# Fitting a minibinder to a bacterial Hsp90 activator homologue

The surface under the binder was a patchwork of helix, strand and loop, with hydrophobic side chains lying among acidic ones. It belonged to a bacterial protein containing an Activator of Hsp90 ATPase homologue 1/2-like C-terminal domain.

Target sequence: MKTIYTIGEDKKTLIAERSFTAPLEKVWAAWTDSDLLEKWWAPAPWMARTKSFEFKEGGAWHYYMEGPEGEKHWCLNSYLIITPLASFTAVDSFCDEDGKVNEDLPTSHWEVQFDEEGDTVKIIVTTTYASEKDLGVVTDMGMKEGFNQGLDQLEALLAG

Starting binder, 64 residues: SELYEEYKKARPWSQEEKQELYDRMEARLKELKKMPQTPENKEEIRLISFMLIAMEIYAGIRPR

Folding the sequences together gives this model.
């Protein structure tokens, strides 16, 4: 299925919409279980590797993206509000191996909504950056293409 | 910044041309980290740091 992107009225928010033919519980688990996240989150040939994972309000996913030659980029996804099977919010950051956020790199706020419609689940991902410039840089660097590849990997995971 | 504007123009470039831009960004980043940390220099560090990561992940470019 195709991902639809919209720029929010504040010009610093990107809204991505995509539907999956799968049970809600399966789609929810793929976004909220680190073993599943590791299978689809990173655009191939990169892989996500978890150091620690606690899916609860105030918990975090501390992981790195590993490149094909062992390159590592550490990331922290800190969970804020969780409404099971409906939505969650988080702050996404680059960090070091100990989880210290890297102030030299952008952070973003994520809201992921799960809307069950018959045998499909519509996912709405709302990503807000600190400024219009930050959003522009992220999109110019290919974030949408990388995110599309991740969502295609998720679609394949859910079909299997 | 000038490197960011060049990056935007480089998106259809060959892998070799992207690699040359990557190398220049990496060198500029090293120089910036030795300079006074003015708001302008901090912003350029932030931009270049992110561009380097994006090229690695999305374009398959790596440090030489």
């Amino acid at each position: 299925m195709k991902t639809i992107y919209t720029i929010g009225e504040d010009k610093k928010t990107l809204i991505a919409e995509r539907s999956f033919t799968a049970p809600l519980e399966k789609v929810w688990a793929a976004w909220t279980d680190s073993d599943l996240l590791e299978k689809w989150w990173a655009p191939a040939p990169w892989m996500a590797r978890t150091k620690s994972f606690e899916f609860k309000e105030g918990g975090a996913w501390h992981y790195y993206m590993e490149g094909p030659e062992g390159e590592k980029h550490w990331c922290l996804n800190s969970y804020l509000i969780i409404t099971p099977l409906a939505s969650f919010t988080a702050v996404d950051s680059f960090c070091d191996e100990d989880g210290k956020v890297n102030e030299d790199l952008p952070t973003s706020h994520w809201e992921v909504q799960f809307d069950e419609e018959g045998d499909t689940v519509k996912i709405i991902v709302t990503t807000t950056y600190a400024s219009e410039k930050d959003l522009g840089v992220v999109t110019d660097m290919g974030m949408k293409e990388g995110f599309n590849q991740g969502l295609d990997q998720l679609e394949a995971l859910l079909a299997g | 910044s000038e490197l960011y504007e060049e990056y935007k123009k480089a998106r259809p470039w060959s892998q070799e041309e992207k690699q040359e831009l990557y190398d220049r960004m990496e060198a500029r980043l090293k120089e910036l980290k030795k300079m006074p940390q003015t708001p302008e220099n901090k912003e350029e560090i932030r931009l270049i740091s992110f561009m380097l990561i994006a090229m690695e992940i999305y374009a398959g470019i790596r440090p030489r």

Nothing was measured in a lab: every structure and every outcome came from computation. Each design modified the working design, meaning the best so far. Replacements were always in the binder, and the partners they touched belonged to the target.

## 1. R11E+Y58M

The binder's loop residue Arg11 formed salt bridges with Asp140 and Glu145. Tyr58, in its third helix, lay against Pro43, Met141, Gly142, Met143 and Gly146. With both replaced, the target was predicted to be held more tightly, and this became the working design.

Glu11 had no lasting partner, while Met58 rested on Glu145 and Gly146. Those reduced contacts did not explain the gain.

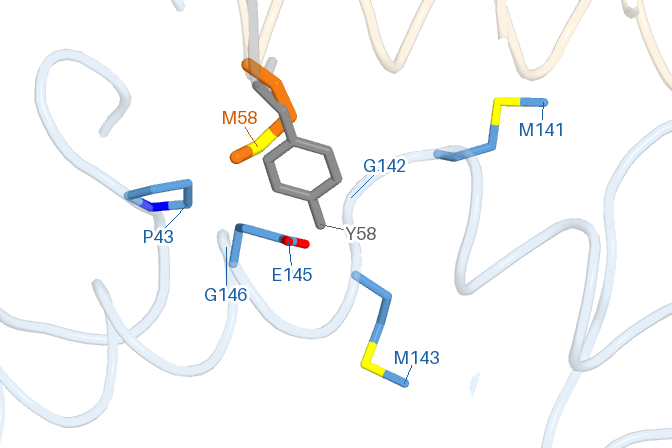
Y58M beside target Pro43, Met141, Met143, Glu145 and Gly146, with the old side chain gray, the new one orange and target residues blue. Dashes in these pictures mark polar contacts in a single prediction; the text goes by what most predictions agree on, which may be fewer bonds.

## 2. E43Q+R62S

The binder's Glu43, in the third helix, paired with Lys133, while its loop residue Arg62 touched Glu69 and paired with Glu71. Predicted binding moved neither up nor down, so the working design stood.

Gln43 only grazed Lys133, and Ser62 kept just Glu69. Both salt bridges appeared dispensable, perhaps because water competes well for exposed charges.

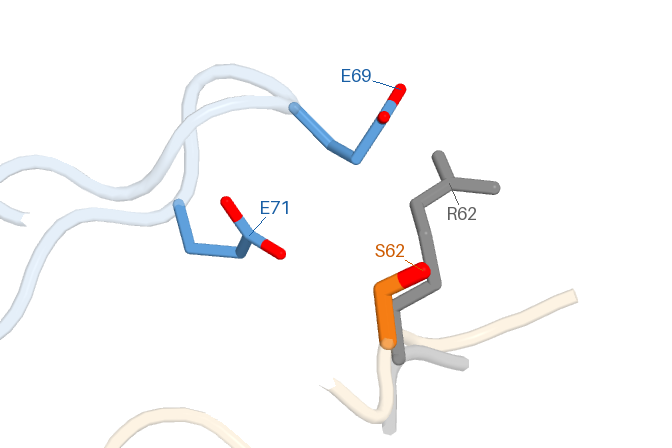
R62S with target Glu69 and Glu71.

## 3. Y7L+E43N+R62M

Here the same two salt-bridging residues changed along with first-helix Tyr7, which leaned on Met141. The modelled grip was far looser than the working design's, and the replacements were dropped.

Leu7 and Asn43 found no steady partners, and Met62 touched Pro68 and Glu71. Since those bridges had seemed expendable, losing the tyrosine ring was the likelier cause.

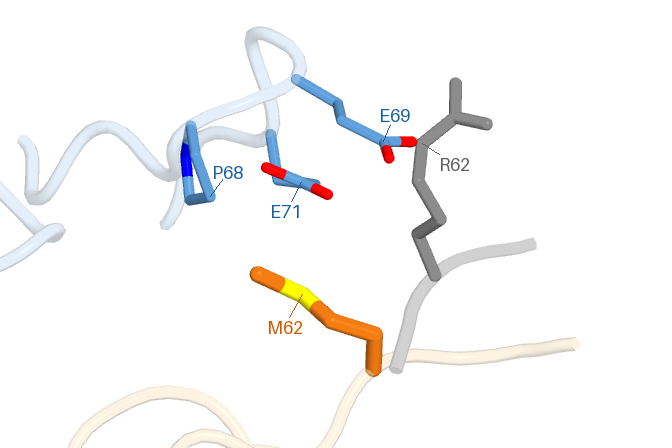
R62M with target Pro68, Glu69 and Glu71.

## 4. E43G+R46I

Binder Glu43 paired with Lys133, and its helix neighbor Arg46 touched Asp104 and Pro106 while bridging to Asp134. Expected affinity decreased, and the design was set aside.

Gly43 lost contact, and Ile46 retained only Asp104. Arginine probably suited this acidic patch, though glycine could also have destabilized the helix.

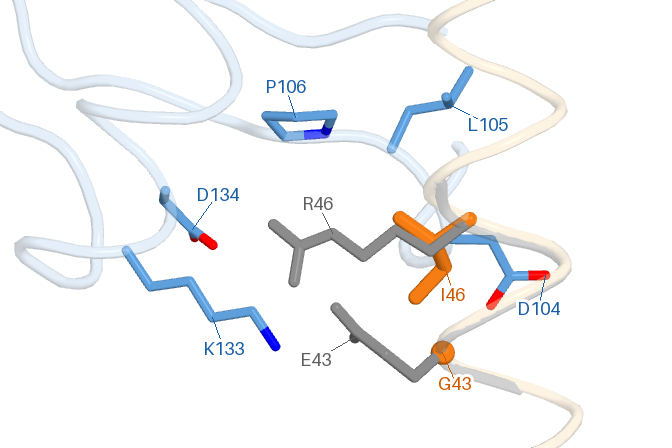
R46I and E43G with target Asp104, Pro106, Lys133 and Asp134.

## 5. E43N+E56R

Alongside Glu43, the partner of Lys133, this design changed third-helix Glu56, which lay on the target's Trp46 and hydrogen-bonded to His73. The predicted hold was far weaker, so neither replacement was kept.

No reliable placement of the binder emerged. A long, positive arginine may have fitted poorly beside His73.

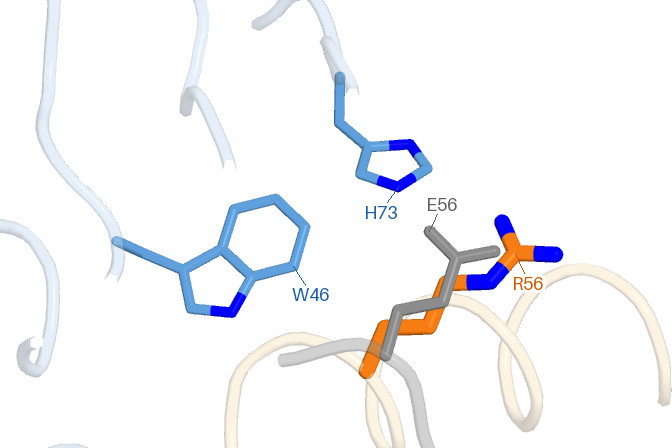
E56R with target Trp46 and His73.

## 6. Y7Q+I45F

Binder Tyr7 rested on Met141, and third-helix Ile45 on Asp104. The computed direction for binding was steeply downward, and the pair was discarded.

Neither new side chain held a contact, and the binder shifted, bringing its Leu21 onto Met141. Glutamine plausibly made a poor substitute for a ring against methionine, but Phe45 could have contributed.

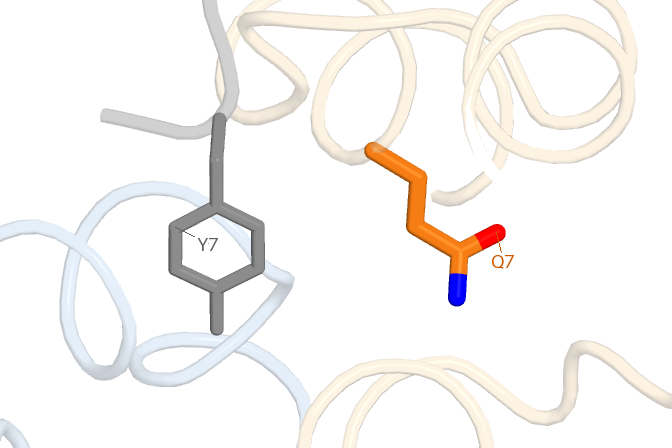
Y7Q, with the old binder laid onto the new pose and no target residue near enough to draw.

## 7. L47F+I57N

In the binder's third helix, Leu47 touched Val137, and Ile57 nestled against the target's Pro43, Trp46 and Met65. Once both changed, the binder was predicted to grip far more loosely, leaving the working design in place.

Its position became uncertain. Polar asparagine probably suited that hydrophobic cluster badly, and phenylalanine may have crowded Val137.

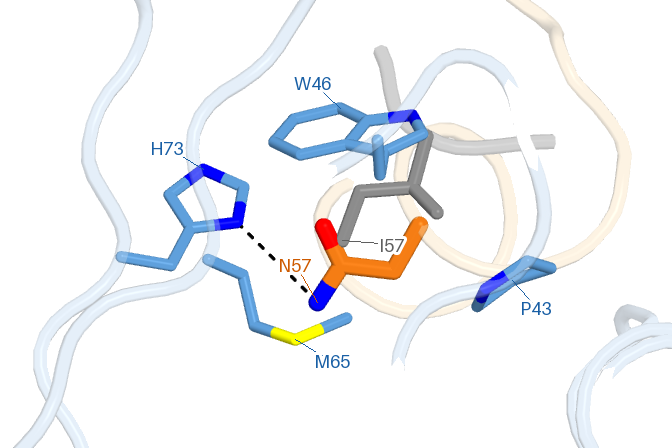
I57N with target Pro43, Trp46, Met65 and His73.

## 8. Y7L+F50L+E56Q

Phe50, midway along the binder's third helix, spanned Phe94, Leu105, Pro106, Val137, Val138 and Met141. Tyr7 also touched Met141, and Glu56 met Trp46 and His73. Predicted affinity fell sharply, and nothing was carried forward.

Leu50 reached only Pro106 and the two valines, and Leu7 made no stable contact. Gln56 preserved the His73 hydrogen bond, which pointed toward the two missing rings.

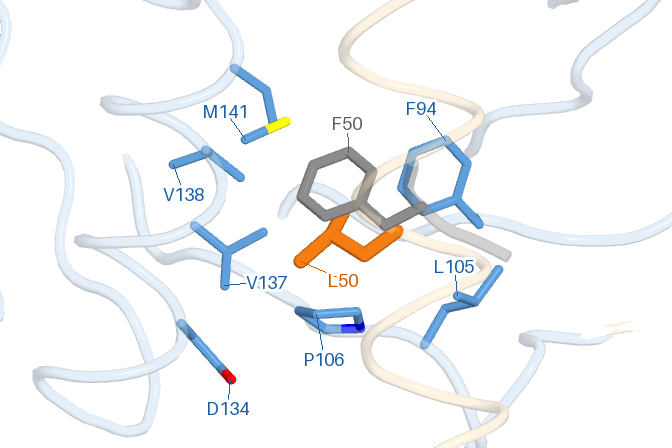
F50L with target Phe94, Leu105, Pro106, Val137, Val138 and Met141.

## 9. Y7R+K8N+E56A

The binder's Tyr7 and Lys8 lay on Met141 and Asp140 respectively, while Glu56 bonded to His73. The target was expected to be held far more weakly, and the design was dropped.

The binder moved, with Arg7 brushing Gly136 and Asp140 and Asn8 disengaged. Ala56 still touched Trp46 but lost His73. Several small anchors had apparently gone together.

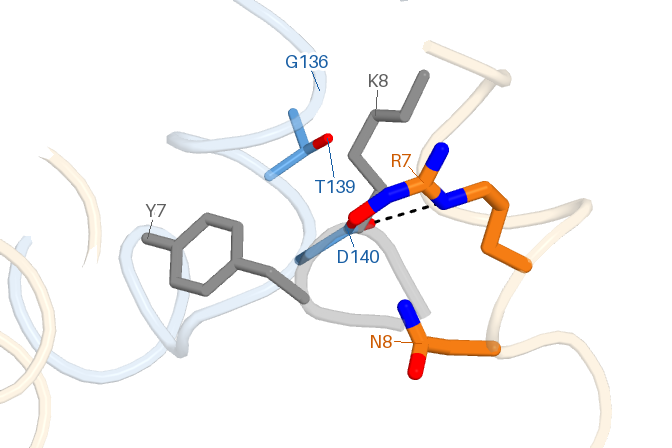
Y7R and K8N near target Gly136, Thr139 and Asp140, with the old binder laid onto the new pose.

## 10. E43D+S49D

Binder Glu43 bridged to Lys133, and third-helix Ser49 sat against Leu105. Modelled binding went a long way down, so the working design remained.

Both aspartates kept those partners, although binder Ile45 left Asp104. A negative charge against leucine, near Asp104, was a plausible penalty.

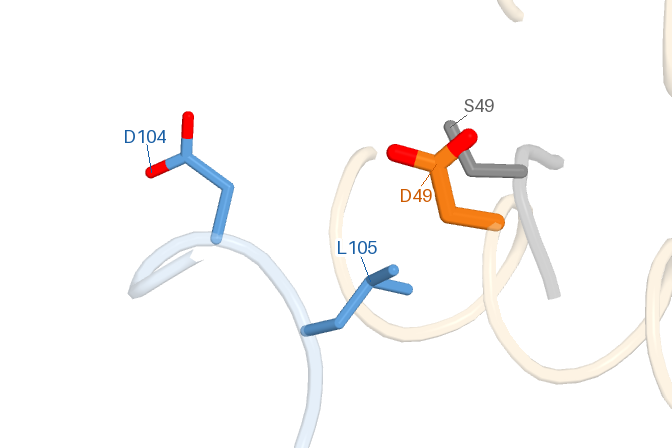
S49D with target Asp104 and Leu105.

## 11. S49Y+E56N+I57K

Binder Ser49 touched Leu105, Glu56 met Trp46 and His73, and Ile57 lay among Pro43, Trp46 and Met65. After these replacements the computed grip was much looser, and they were discarded.

No dependable pose was found. Lysine in a hydrophobic site was one suspect, and tyrosine's bulk in place of serine another.

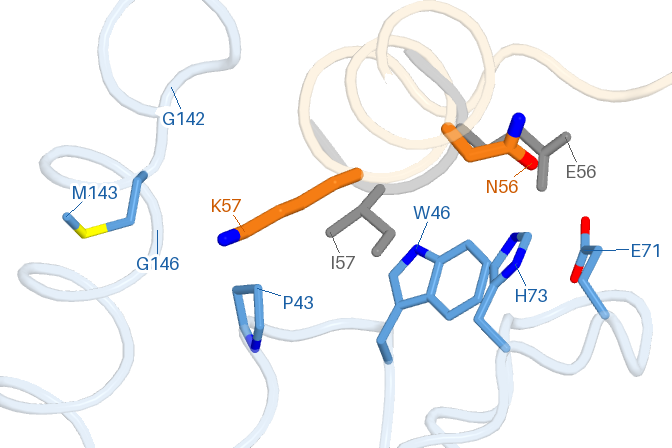
I57K and E56N, laid onto the earlier design's pose, near target Pro43, Trp46, Glu71 and His73.

## 12. E17Q+Q19R+M58F

Glu17 and Gln19, in the binder's second helix, had no regular target partners, whereas Met58 touched Glu145 and Gly146. Affinity was predicted to decrease greatly, and the design was not adopted.

Gln17 and Arg19 stayed clear of the target, and Phe58 covered Pro43, Gly142, Met143 and Gly146. The contacts offered no clear explanation.

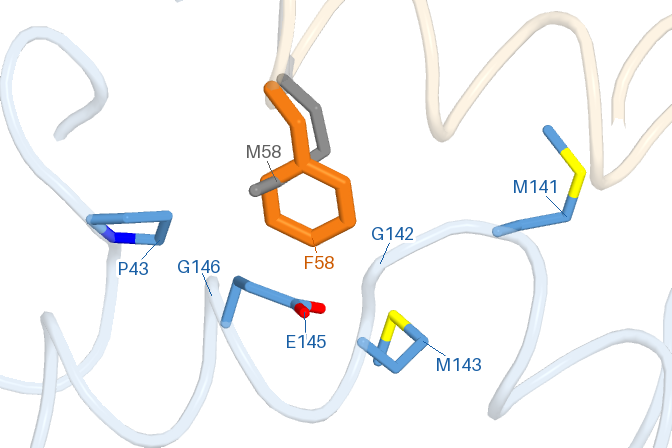
M58F with target Pro43, Gly142, Met143, Glu145 and Gly146.

## 13. A54K+E56Q

In the third helix, binder Ala54 sat on Met141, and Glu56 contacted Trp46 and His73. The predicted hold weakened, so the working design stayed.

Gln56 kept both partners, but Lys54 lay on Met143 instead. A long, charged side chain probably suited this methionine patch less well than alanine.

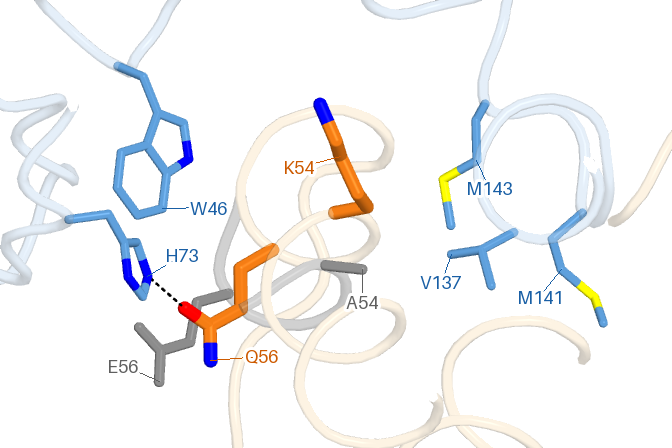
E56Q and A54K with target Trp46, His73, Met141 and Met143.

## 14. E11K+P12Y+M58F

The binder's loop residues Glu11 and Pro12 lacked steady partners, and Met58 rested on Glu145 and Gly146. Predicted binding turned strongly upward, making this the working design.

Lys11 touched Asp140 and formed a salt bridge with Glu145, which Tyr12 just skimmed. Phe58 spread across Val138, Met141, Gly142, Met143 and Gly146. Glycines leave room for a flat ring, and lysine complements acids. Yet M58F had also appeared in design 12, so the benefit probably depended on the accompanying loop changes.

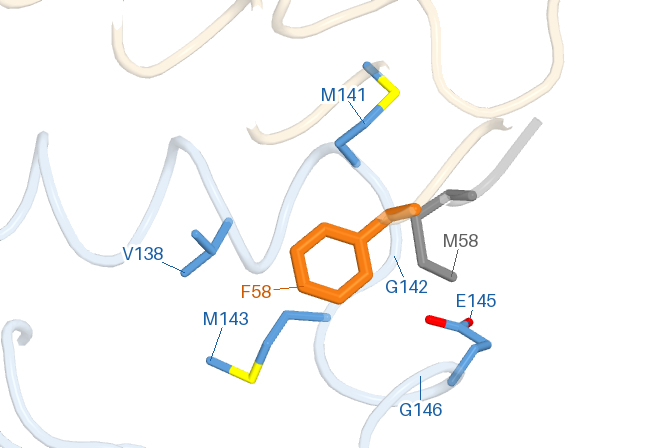
M58F with target Val138, Met141, Gly142, Met143, Glu145 and Gly146.

## 15. Y7F+F58Y

Binder Tyr7 now lay on Val137 and Met141 and hydrogen-bonded to the Val137 backbone. Phe58 covered the patch from Val138 to Gly146. With the hydroxyl moved between these rings, the modelled grip loosened, and the swap was dropped.

Both rings kept their packing partners, but Phe7 could not make the hydrogen bond. That loss, or a hydroxyl on the nonpolar patch at 58, could have been responsible.

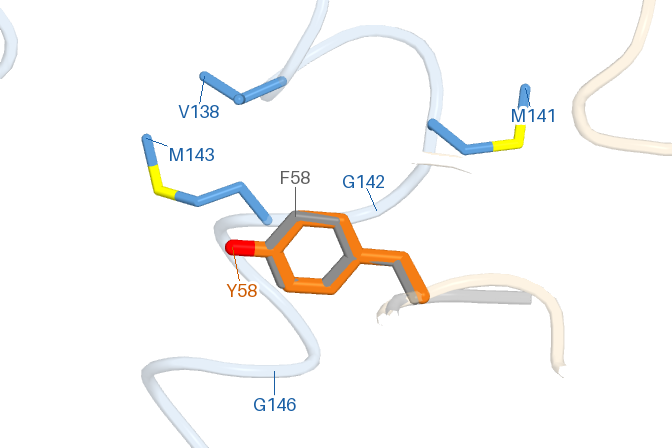
F58Y with target Val138, Met141, Gly142, Met143 and Gly146.

## 16. R46N+F50A+F58H

Binder Arg46 touched Asp104 and bridged to Asp134. Phe50 contacted Phe94, Pro106, Tyr129, Asp134, Val137 and Val138, while Phe58 spanned Val138 to Gly146. Expected affinity decreased, and the working design was retained.

Asn46 merely brushed Glu103 and Asp104, Ala50 kept only Pro106, and His58 lost Val138 and Gly146. The thinner contacts at all three sites plausibly added up.

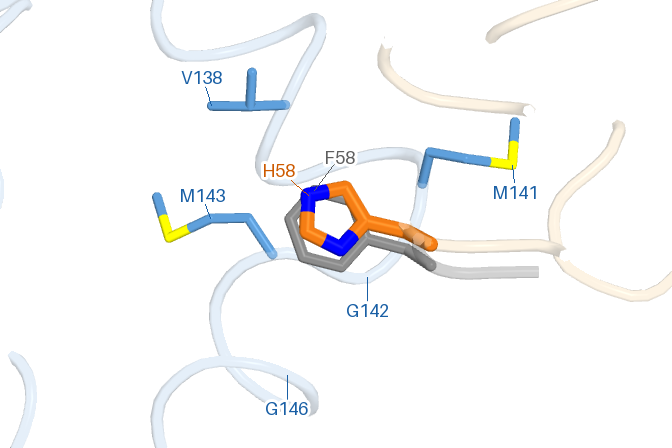
F58H with target Val138, Met141, Gly142, Met143 and Gly146.

## What this target wanted

Design 14 was the best overall, differing from the start by R11K+P12Y+Y58F. Its interface was confidently modelled, and its predicted binding far exceeded the starting design's.

Final binder: SELYEEYKKAKYWSQEEKQELYDRMEARLKELKKMPQTPENKEEIRLISFMLIAMEIFAGIRPR

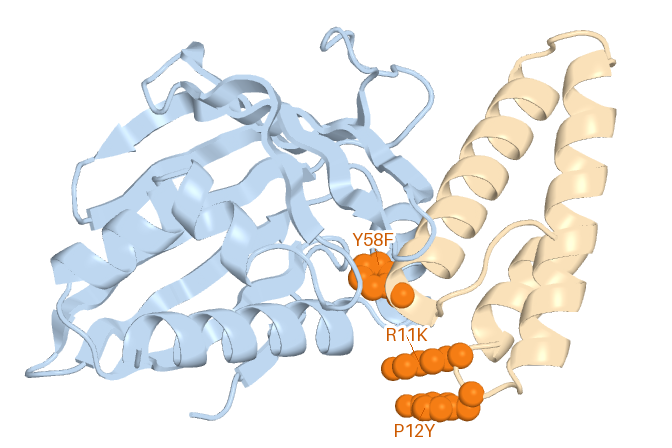
The final complex, with the target pale blue, the binder pale orange and side chains that differ from the start as orange spheres.

Because replacements always came in groups, preferences at single positions remained inferences. The predictions favored a hydrophobic face on the binder's third helix: Phe50 between the target's Phe94 and Val138, small Ala54 against Met141, and Ile57 on Trp46 and Met65. Phe58 suited the methionine and glycine patch when accompanied by Lys11 and Tyr12.

Around that core, they favored binder Tyr7 for both its ring and its hydroxyl, positive Lys11 and Arg46 facing the target's Glu145 and Asp134, and a hydrogen-bonding side chain at 56 for His73. The salt bridges from binder positions 43 and 62 seemed optional. The changes to avoid, by these predictions, were removing the rings at 7 or 50, putting polar residues at 57, and adding charge or bulk at 49 or 54.